Side-chain replacements in a nanobody against a bacterial ABM domain-containing protein

The starting design was a 120-residue nanobody that sat against a helical stretch of a bacterial ABM domain-containing protein, with its CDR3 reaching a neighbouring strand. All structures and effects on binding described here were computed, and none was measured at the bench.

Target sequence: MITVLASITVKDGSMEEFLRIFKENVSAVLAEEGCIEYYPAIDTRTDLPPQIYQENTVTIIEKWQSLAALKAHLATAHMLAYKEATASMLETLSLKILENA

Starting nanobody: QVQLQESGGGLVQPGGSLRLSCAASGFTFGDGMQYWVRQAPEKGLEWVSTIWGDGGSTYYKDSVKGRFTVSRDNAKNTLYLQMNSLKPEDAAQYYCAAEDFFGLLFILYRGQGTQVTVSS

Residues are numbered sequentially along each chain, without an antibody scheme. The binder's Met33, Thr50, Trp52 and Tyr59 gathered around target Lys71, Ala72, Leu74 and Ala75, while framework Trp47 covered target Ala77. Binder Tyr35, Glu99 and Phe106 converged on target Lys83, and binder Leu108 rested on target Glu84. At the strand, binder Leu104 made a main-chain hydrogen bond with target Leu93. Each variant was made from the best design so far, called the parent, and compared with it.

The CDR3 replacement L104S left predicted affinity about the same, and the parent stayed. Serine kept the backbone hydrogen bond to target Leu93 and the contact with Thr92, giving up only Ser94. A bond between backbones needs no particular side chain, which may explain the tolerance.

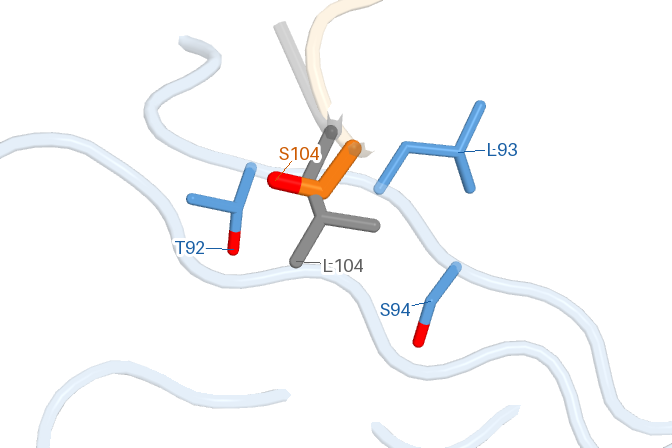
L104S beside target Thr92, Leu93 and Ser94, with the old side chain gray, the new one orange and target residues blue. Here and below, any dashes link polar atoms that lie close in one sampled model; the text counts only contacts that most of the models share.

With M33Y in CDR1, predicted affinity was lower. Methionine had lain against target Leu74 and Ala75, whereas the tyrosine variant could not be placed reliably. A flexible chain probably fitted this small hydrophobic patch more easily than a rigid ring.

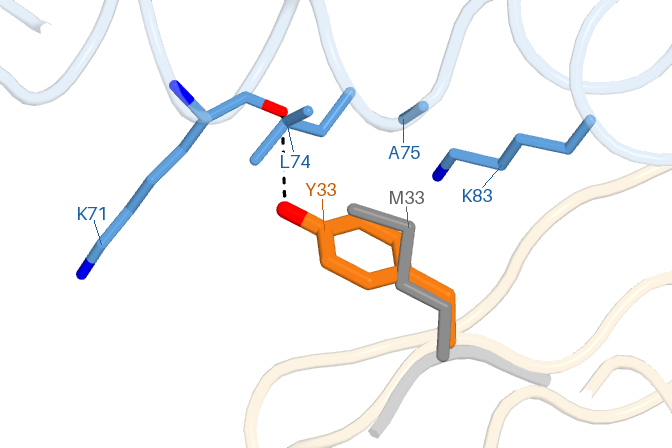
M33Y with target Lys71, Leu74, Ala75 and Lys83.

E99R, in CDR3, gave far lower predicted affinity. The glutamate had formed a salt bridge with target Lys83, and with arginine no dependable binding arrangement emerged. Facing that lysine with another positive charge plausibly turned attraction into repulsion.

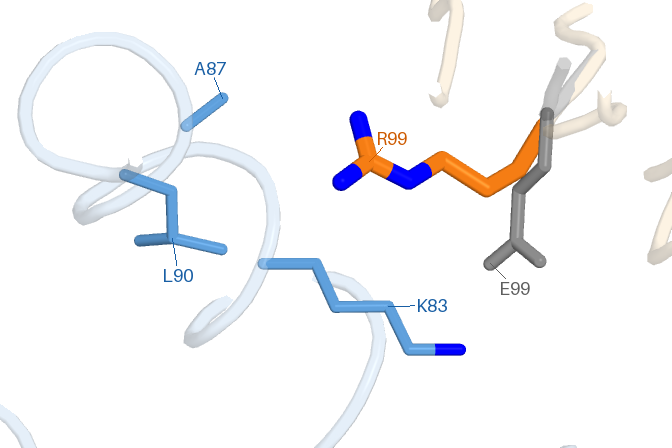
E99R laid onto the parent's pose, near target Lys83, Ala87 and Leu90.

Y35Q lowered predicted affinity. This CDR1 tyrosine had both leaned on target Leu80 and hydrogen-bonded to Lys83. Glutamine can make hydrogen bonds but lacks the ring's reach and broad surface, a possible explanation that the variant's uncertain placement left open.

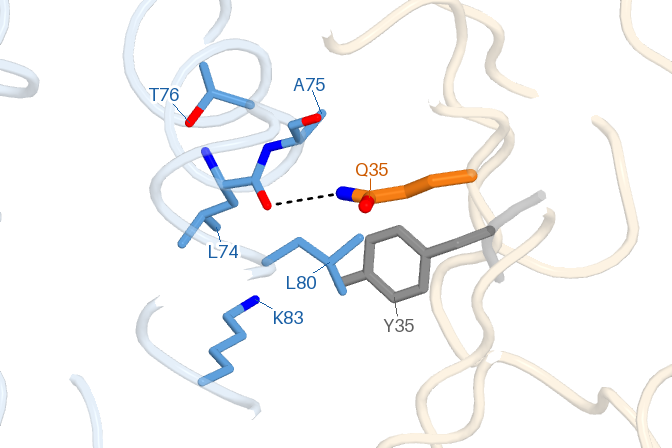
Y35Q among target Leu74, Ala75, Leu80 and Lys83.

Predicted affinity was much lower for T50W in CDR2. Threonine had sat against target Ala75 and hydrogen-bonded to its backbone. So close an approach presumably left little room for an indole, and the variant had no well-defined position on the target.

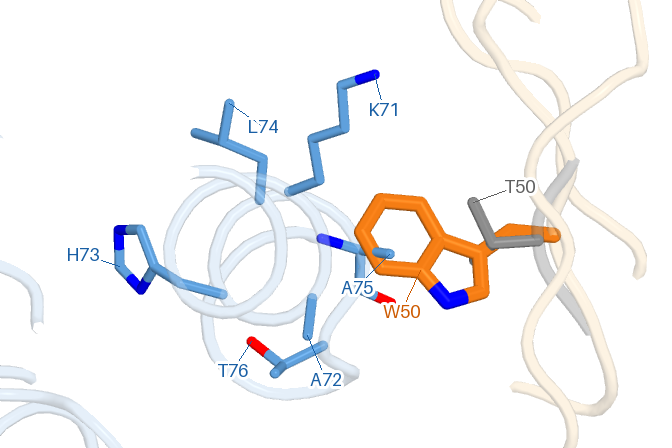
T50W superimposed on the parent's pose, with target Lys71 through Thr76.

The combination of W52E, F101W and L108H also came out far lower in predicted affinity. In the parent, Trp52 had covered target Lys71 and Leu74, Leu108 had met target Glu84, and Phe101 had only grazed target Leu93. The new complex was too uncertain to read. Losing nonpolar surface at two contact points may have hurt, but no single replacement could be blamed.

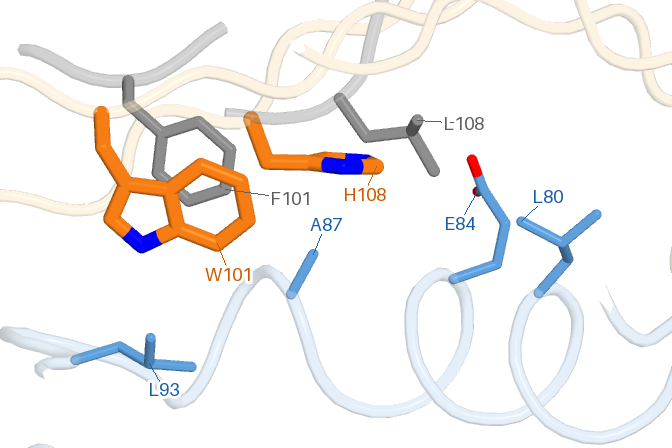
L108H and F101W with target Leu80, Glu84, Ala87 and Leu93.

T50L sharply lowered predicted affinity and left the docking unresolved. Leucine is smaller than tryptophan, yet still bulkier than threonine, and it has no hydroxyl to offer the backbone of target Ala75. Both results suggested a need for something small and polar here.

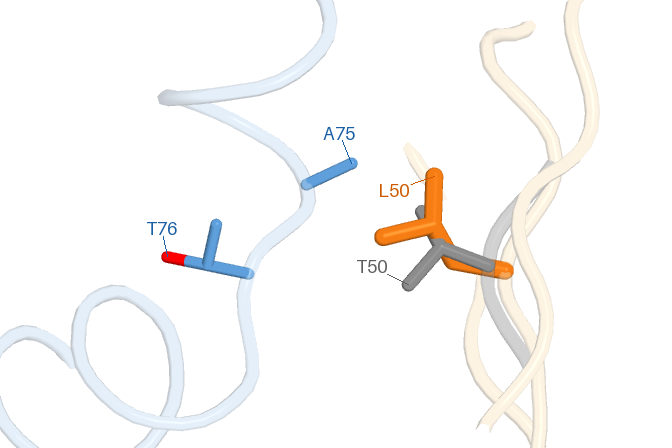
T50L placed on the parent's pose, beside target Ala75 and Thr76.

Together, Y35M, T50V and W52F gave a much lower predicted affinity. They removed the hydroxyls that had bonded to target Lys83 and Ala75 and shrank the ring lying on target Lys71 and Leu74. No trustworthy complex resulted. Valine nearly matches threonine in shape, but with two other replacements present this did not isolate the role of that hydroxyl.

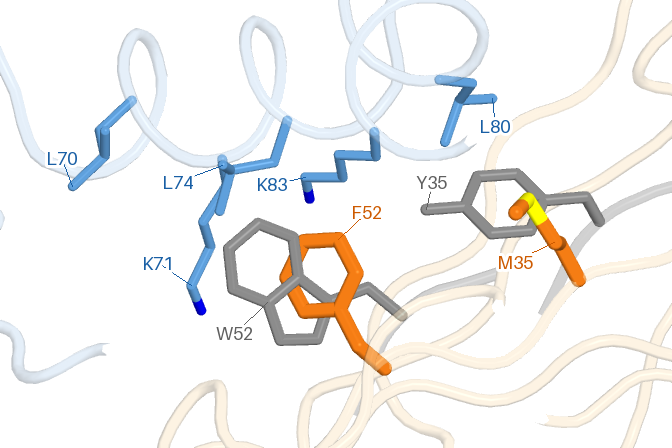
Y35M and W52F with target Lys71, Leu74, Leu80 and Lys83.

A variant carrying Y59F, L104V and F106R was essentially unchanged in predicted affinity and was not kept. Binder Phe59 still covered target Ala72 and Ala75 and added Lys71. Val104 retained target Thr92 and the backbone bond to Leu93, though not Ser94. Arg106 stayed against target Lys83, bonded to its backbone and reached Leu93. These positions seemed accommodating, although gains and losses could have cancelled.

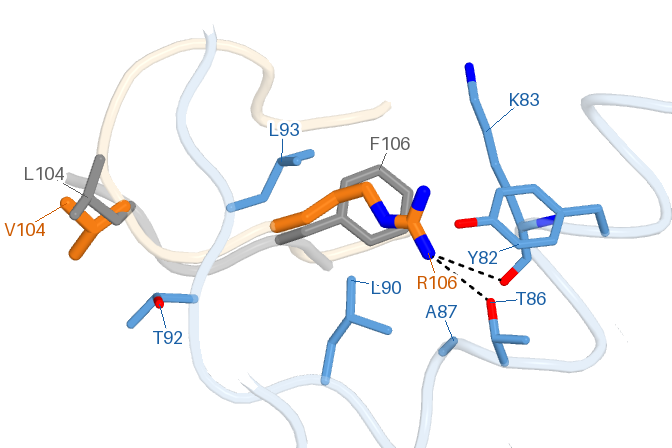
L104V and F106R near target Tyr82, Lys83, Leu90, Thr92 and Leu93.

For E99W, predicted affinity was lower than the parent's. Tryptophan cannot reproduce the salt bridge to target Lys83, and the variant found no convincing seat. Since both a neutral and a positive side chain had fared badly, the negative charge itself probably mattered.

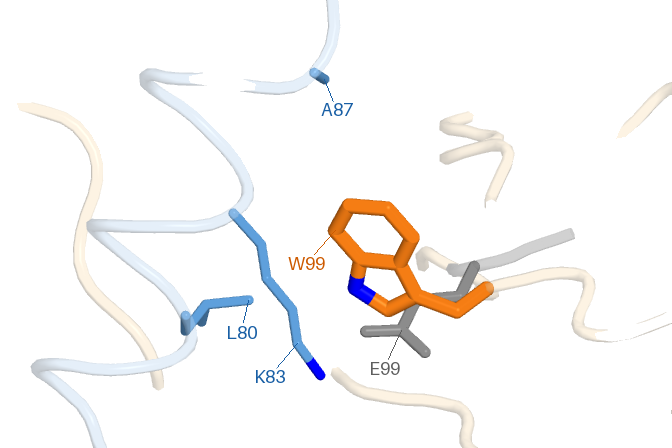
E99W with target Leu80, Lys83 and Ala87.

W52D likewise brought predicted affinity down, with the binding geometry left in doubt. An aspartate might seem a natural partner for target Lys71, but the tryptophan had spread across both that lysine and Leu74. A short carboxylate apparently could not stand in for so much surface.

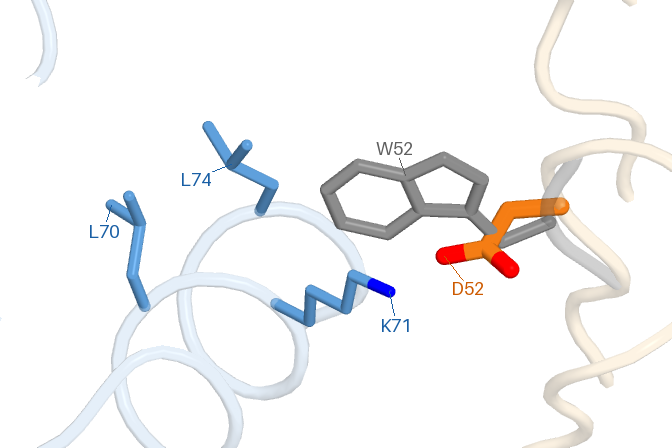
W52D overlaid on the parent's pose, near target Leu70, Lys71 and Leu74.

L105P in CDR3 gave higher predicted affinity, and this variant became the parent. Leucine had merely brushed target Glu91, while proline settled against both Leu90 and Glu91. Across the interface, binder Trp52 gained a hydrogen bond to the backbone of target Lys71, and binder Asp54 gained a salt bridge to its side chain. Meanwhile binder Leu104 lost its backbone bond to target Leu93 and its contact with Ser94. Proline restricts the main chain, so it may have reshaped the loop and adjusted how the whole nanobody sat.

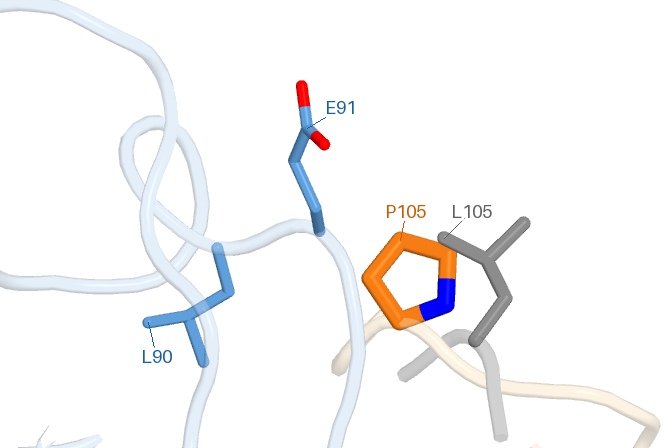
L105P beside target Leu90 and Glu91.

On this new parent, L108I made no appreciable difference to predicted affinity and was set aside. Isoleucine kept the contact with target Glu84 and exchanged Leu80 for Lys83, apparently an even trade between aliphatic side chains of equal size.

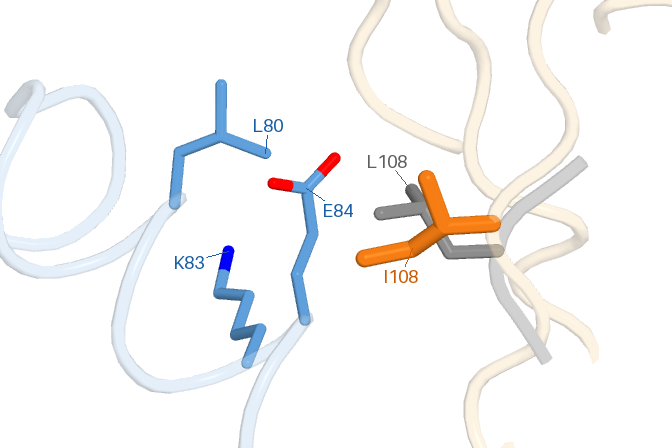
L108I with target Leu80, Lys83 and Glu84.

Predicted affinity fell with Y35F. The ring still rested on target Leu80, but the hydrogen bond to Lys83 was gone. Because the two side chains differ by just a hydroxyl, this was fairly direct evidence that the tyrosine's polar tip contributed in this parent.

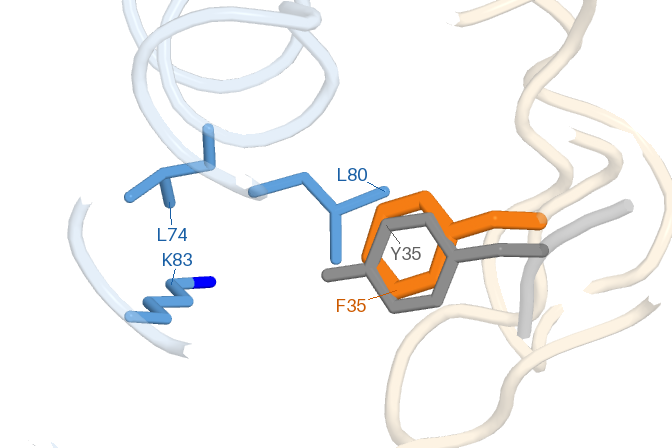
Y35F near target Leu74, Leu80 and Lys83.

Combining T50Y, W52Q and S57E in CDR2 made predicted affinity far lower. The parent's Thr50 and Trp52 had bonded to the backbone of target Ala75 and Lys71 respectively, and its Ser57 had also hydrogen-bonded to that lysine. The variant could not be positioned with confidence. Crowding at 50 and loss of the ring at 52 would fit the earlier results, though their shares could not be separated.

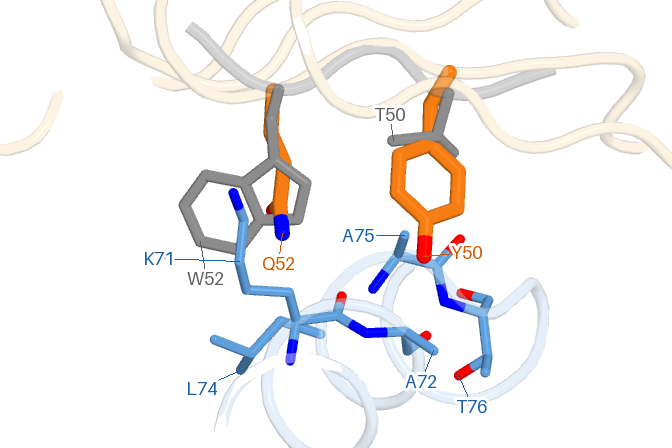
W52Q and T50Y laid onto the parent's pose, with target Lys71, Ala72, Leu74 and Ala75.

L104V on its own raised predicted affinity and was carried forward. In the proline-containing parent, Leu104 had only skimmed target Glu91, Thr92 and Leu93, whereas valine made firm contact with Leu90 and Glu91. The same replacement had been part of a neutral trio earlier, so its benefit may have depended on the neighbouring proline or been masked by its companions.

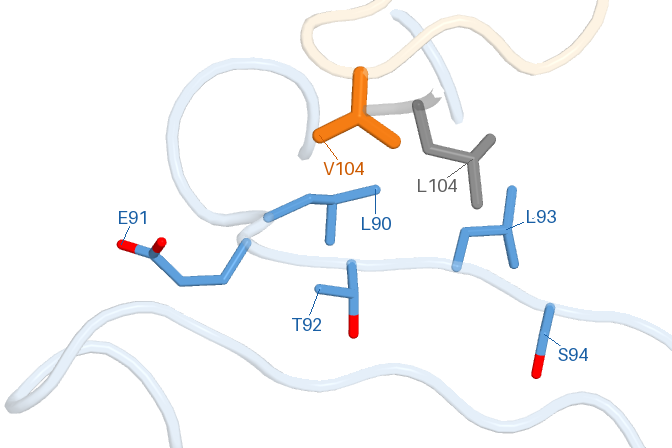
L104V alongside target Leu90 through Ser94.

S57D gave a far lower predicted affinity, and the parent was retained. By now the serine had only slight contact with target Lys71, and aspartate formed a salt bridge to it. Elsewhere, binder Val104 lost its hold on target Leu90. These contacts did not readily explain so large a drop.

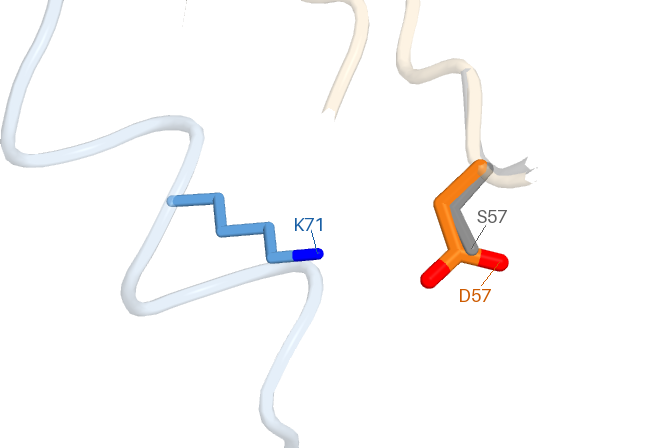
S57D and target Lys71, with the parent laid onto the variant's pose.

When S57D came with V104H and L108I, predicted affinity was higher, and all three passed into the parent. Asp57 again paired with target Lys71. His104 only grazed target Glu91, where valine had engaged both Leu90 and Glu91, and Ile108 preserved the contacts with target Leu80 and Glu84. Nearby, binder Pro105 gained contacts with target Leu90 and Thr92, and binder Phe106 with target Tyr82. Since S57D alone had been harmful and L108I neutral in an earlier parent, the replacements may have acted jointly to reseat CDR3. None could take the credit alone.

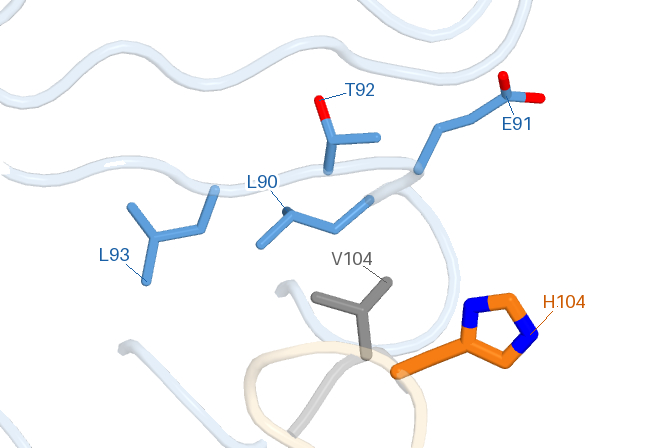
V104H with target Leu90, Glu91, Thr92 and Leu93.

G103N lowered predicted affinity and was not adopted. Neither glycine nor asparagine touched the target consistently, yet binder Trp52 lost its hydrogen bond to the backbone of target Lys71. The effect was presumably indirect, perhaps because glycine allowed a CDR3 conformation that suited the rest of the interface.

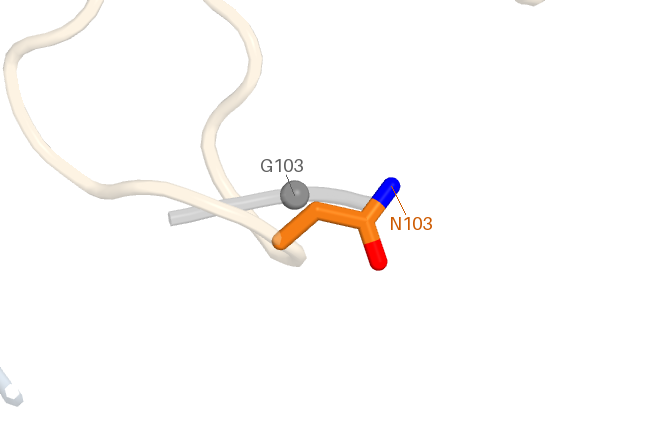
G103N, with no target residue close enough to be drawn.

The best design overall therefore carried S57D, L104H, L105P and L108I relative to the start. Its predicted affinity was far higher than the starting design's, and its interface was modelled with moderate confidence.

Final nanobody: QVQLQESGGGLVQPGGSLRLSCAASGFTFGDGMQYWVRQAPEKGLEWVSTIWGDGGDTYYKDSVKGRFTVSRDNAKNTLYLQMNSLKPEDAAQYYCAAEDFFGHPFIIYRGQGTQVTVSS

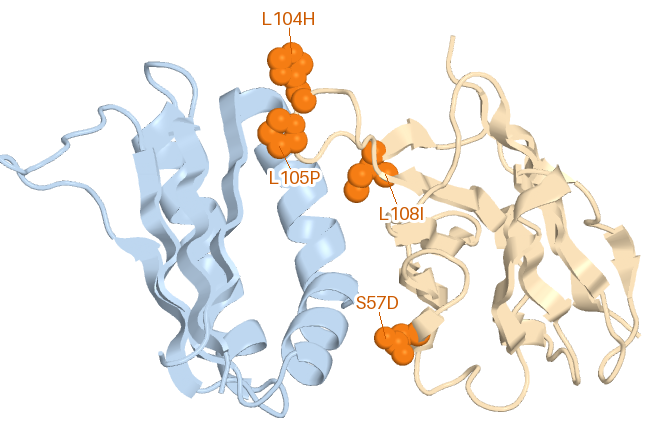
The whole final complex, with the target pale blue, the binder pale orange and side chains that differ from the start as orange spheres.

Around target Lys71 to Ala77, the predictions favored a flexible hydrophobic methionine at binder position 33, a small hydroxyl-bearing threonine at 50 and a broad tryptophan at 52, with binder Trp47 and an aromatic ring at 59 covering the nearby alanines. Around target Leu80 and Lys83, they favored an acidic side chain at 99 and tyrosine at 35, although the tyrosine's hydrogen bond was absent from the final model. Either leucine or isoleucine served at 108, against target Glu84, which also formed a salt bridge with framework Arg110 in the final complex.

Toward the strand, the preferred CDR3 had glycine at 103 and proline at 105. That proline lay on target Leu90, Thr92 and Leu93, while binder Phe106 spread over target Tyr82, Lys83, Ala87 and Leu90. The choice at 104 depended on context, and aspartate at 57 was favored only in combination. The predictions argued against bulk at 50, tyrosine at 33, a short acid at 52, removing the hydroxyl at 35 or the negative charge at 99, and assuming that a new salt bridge alone would improve a design.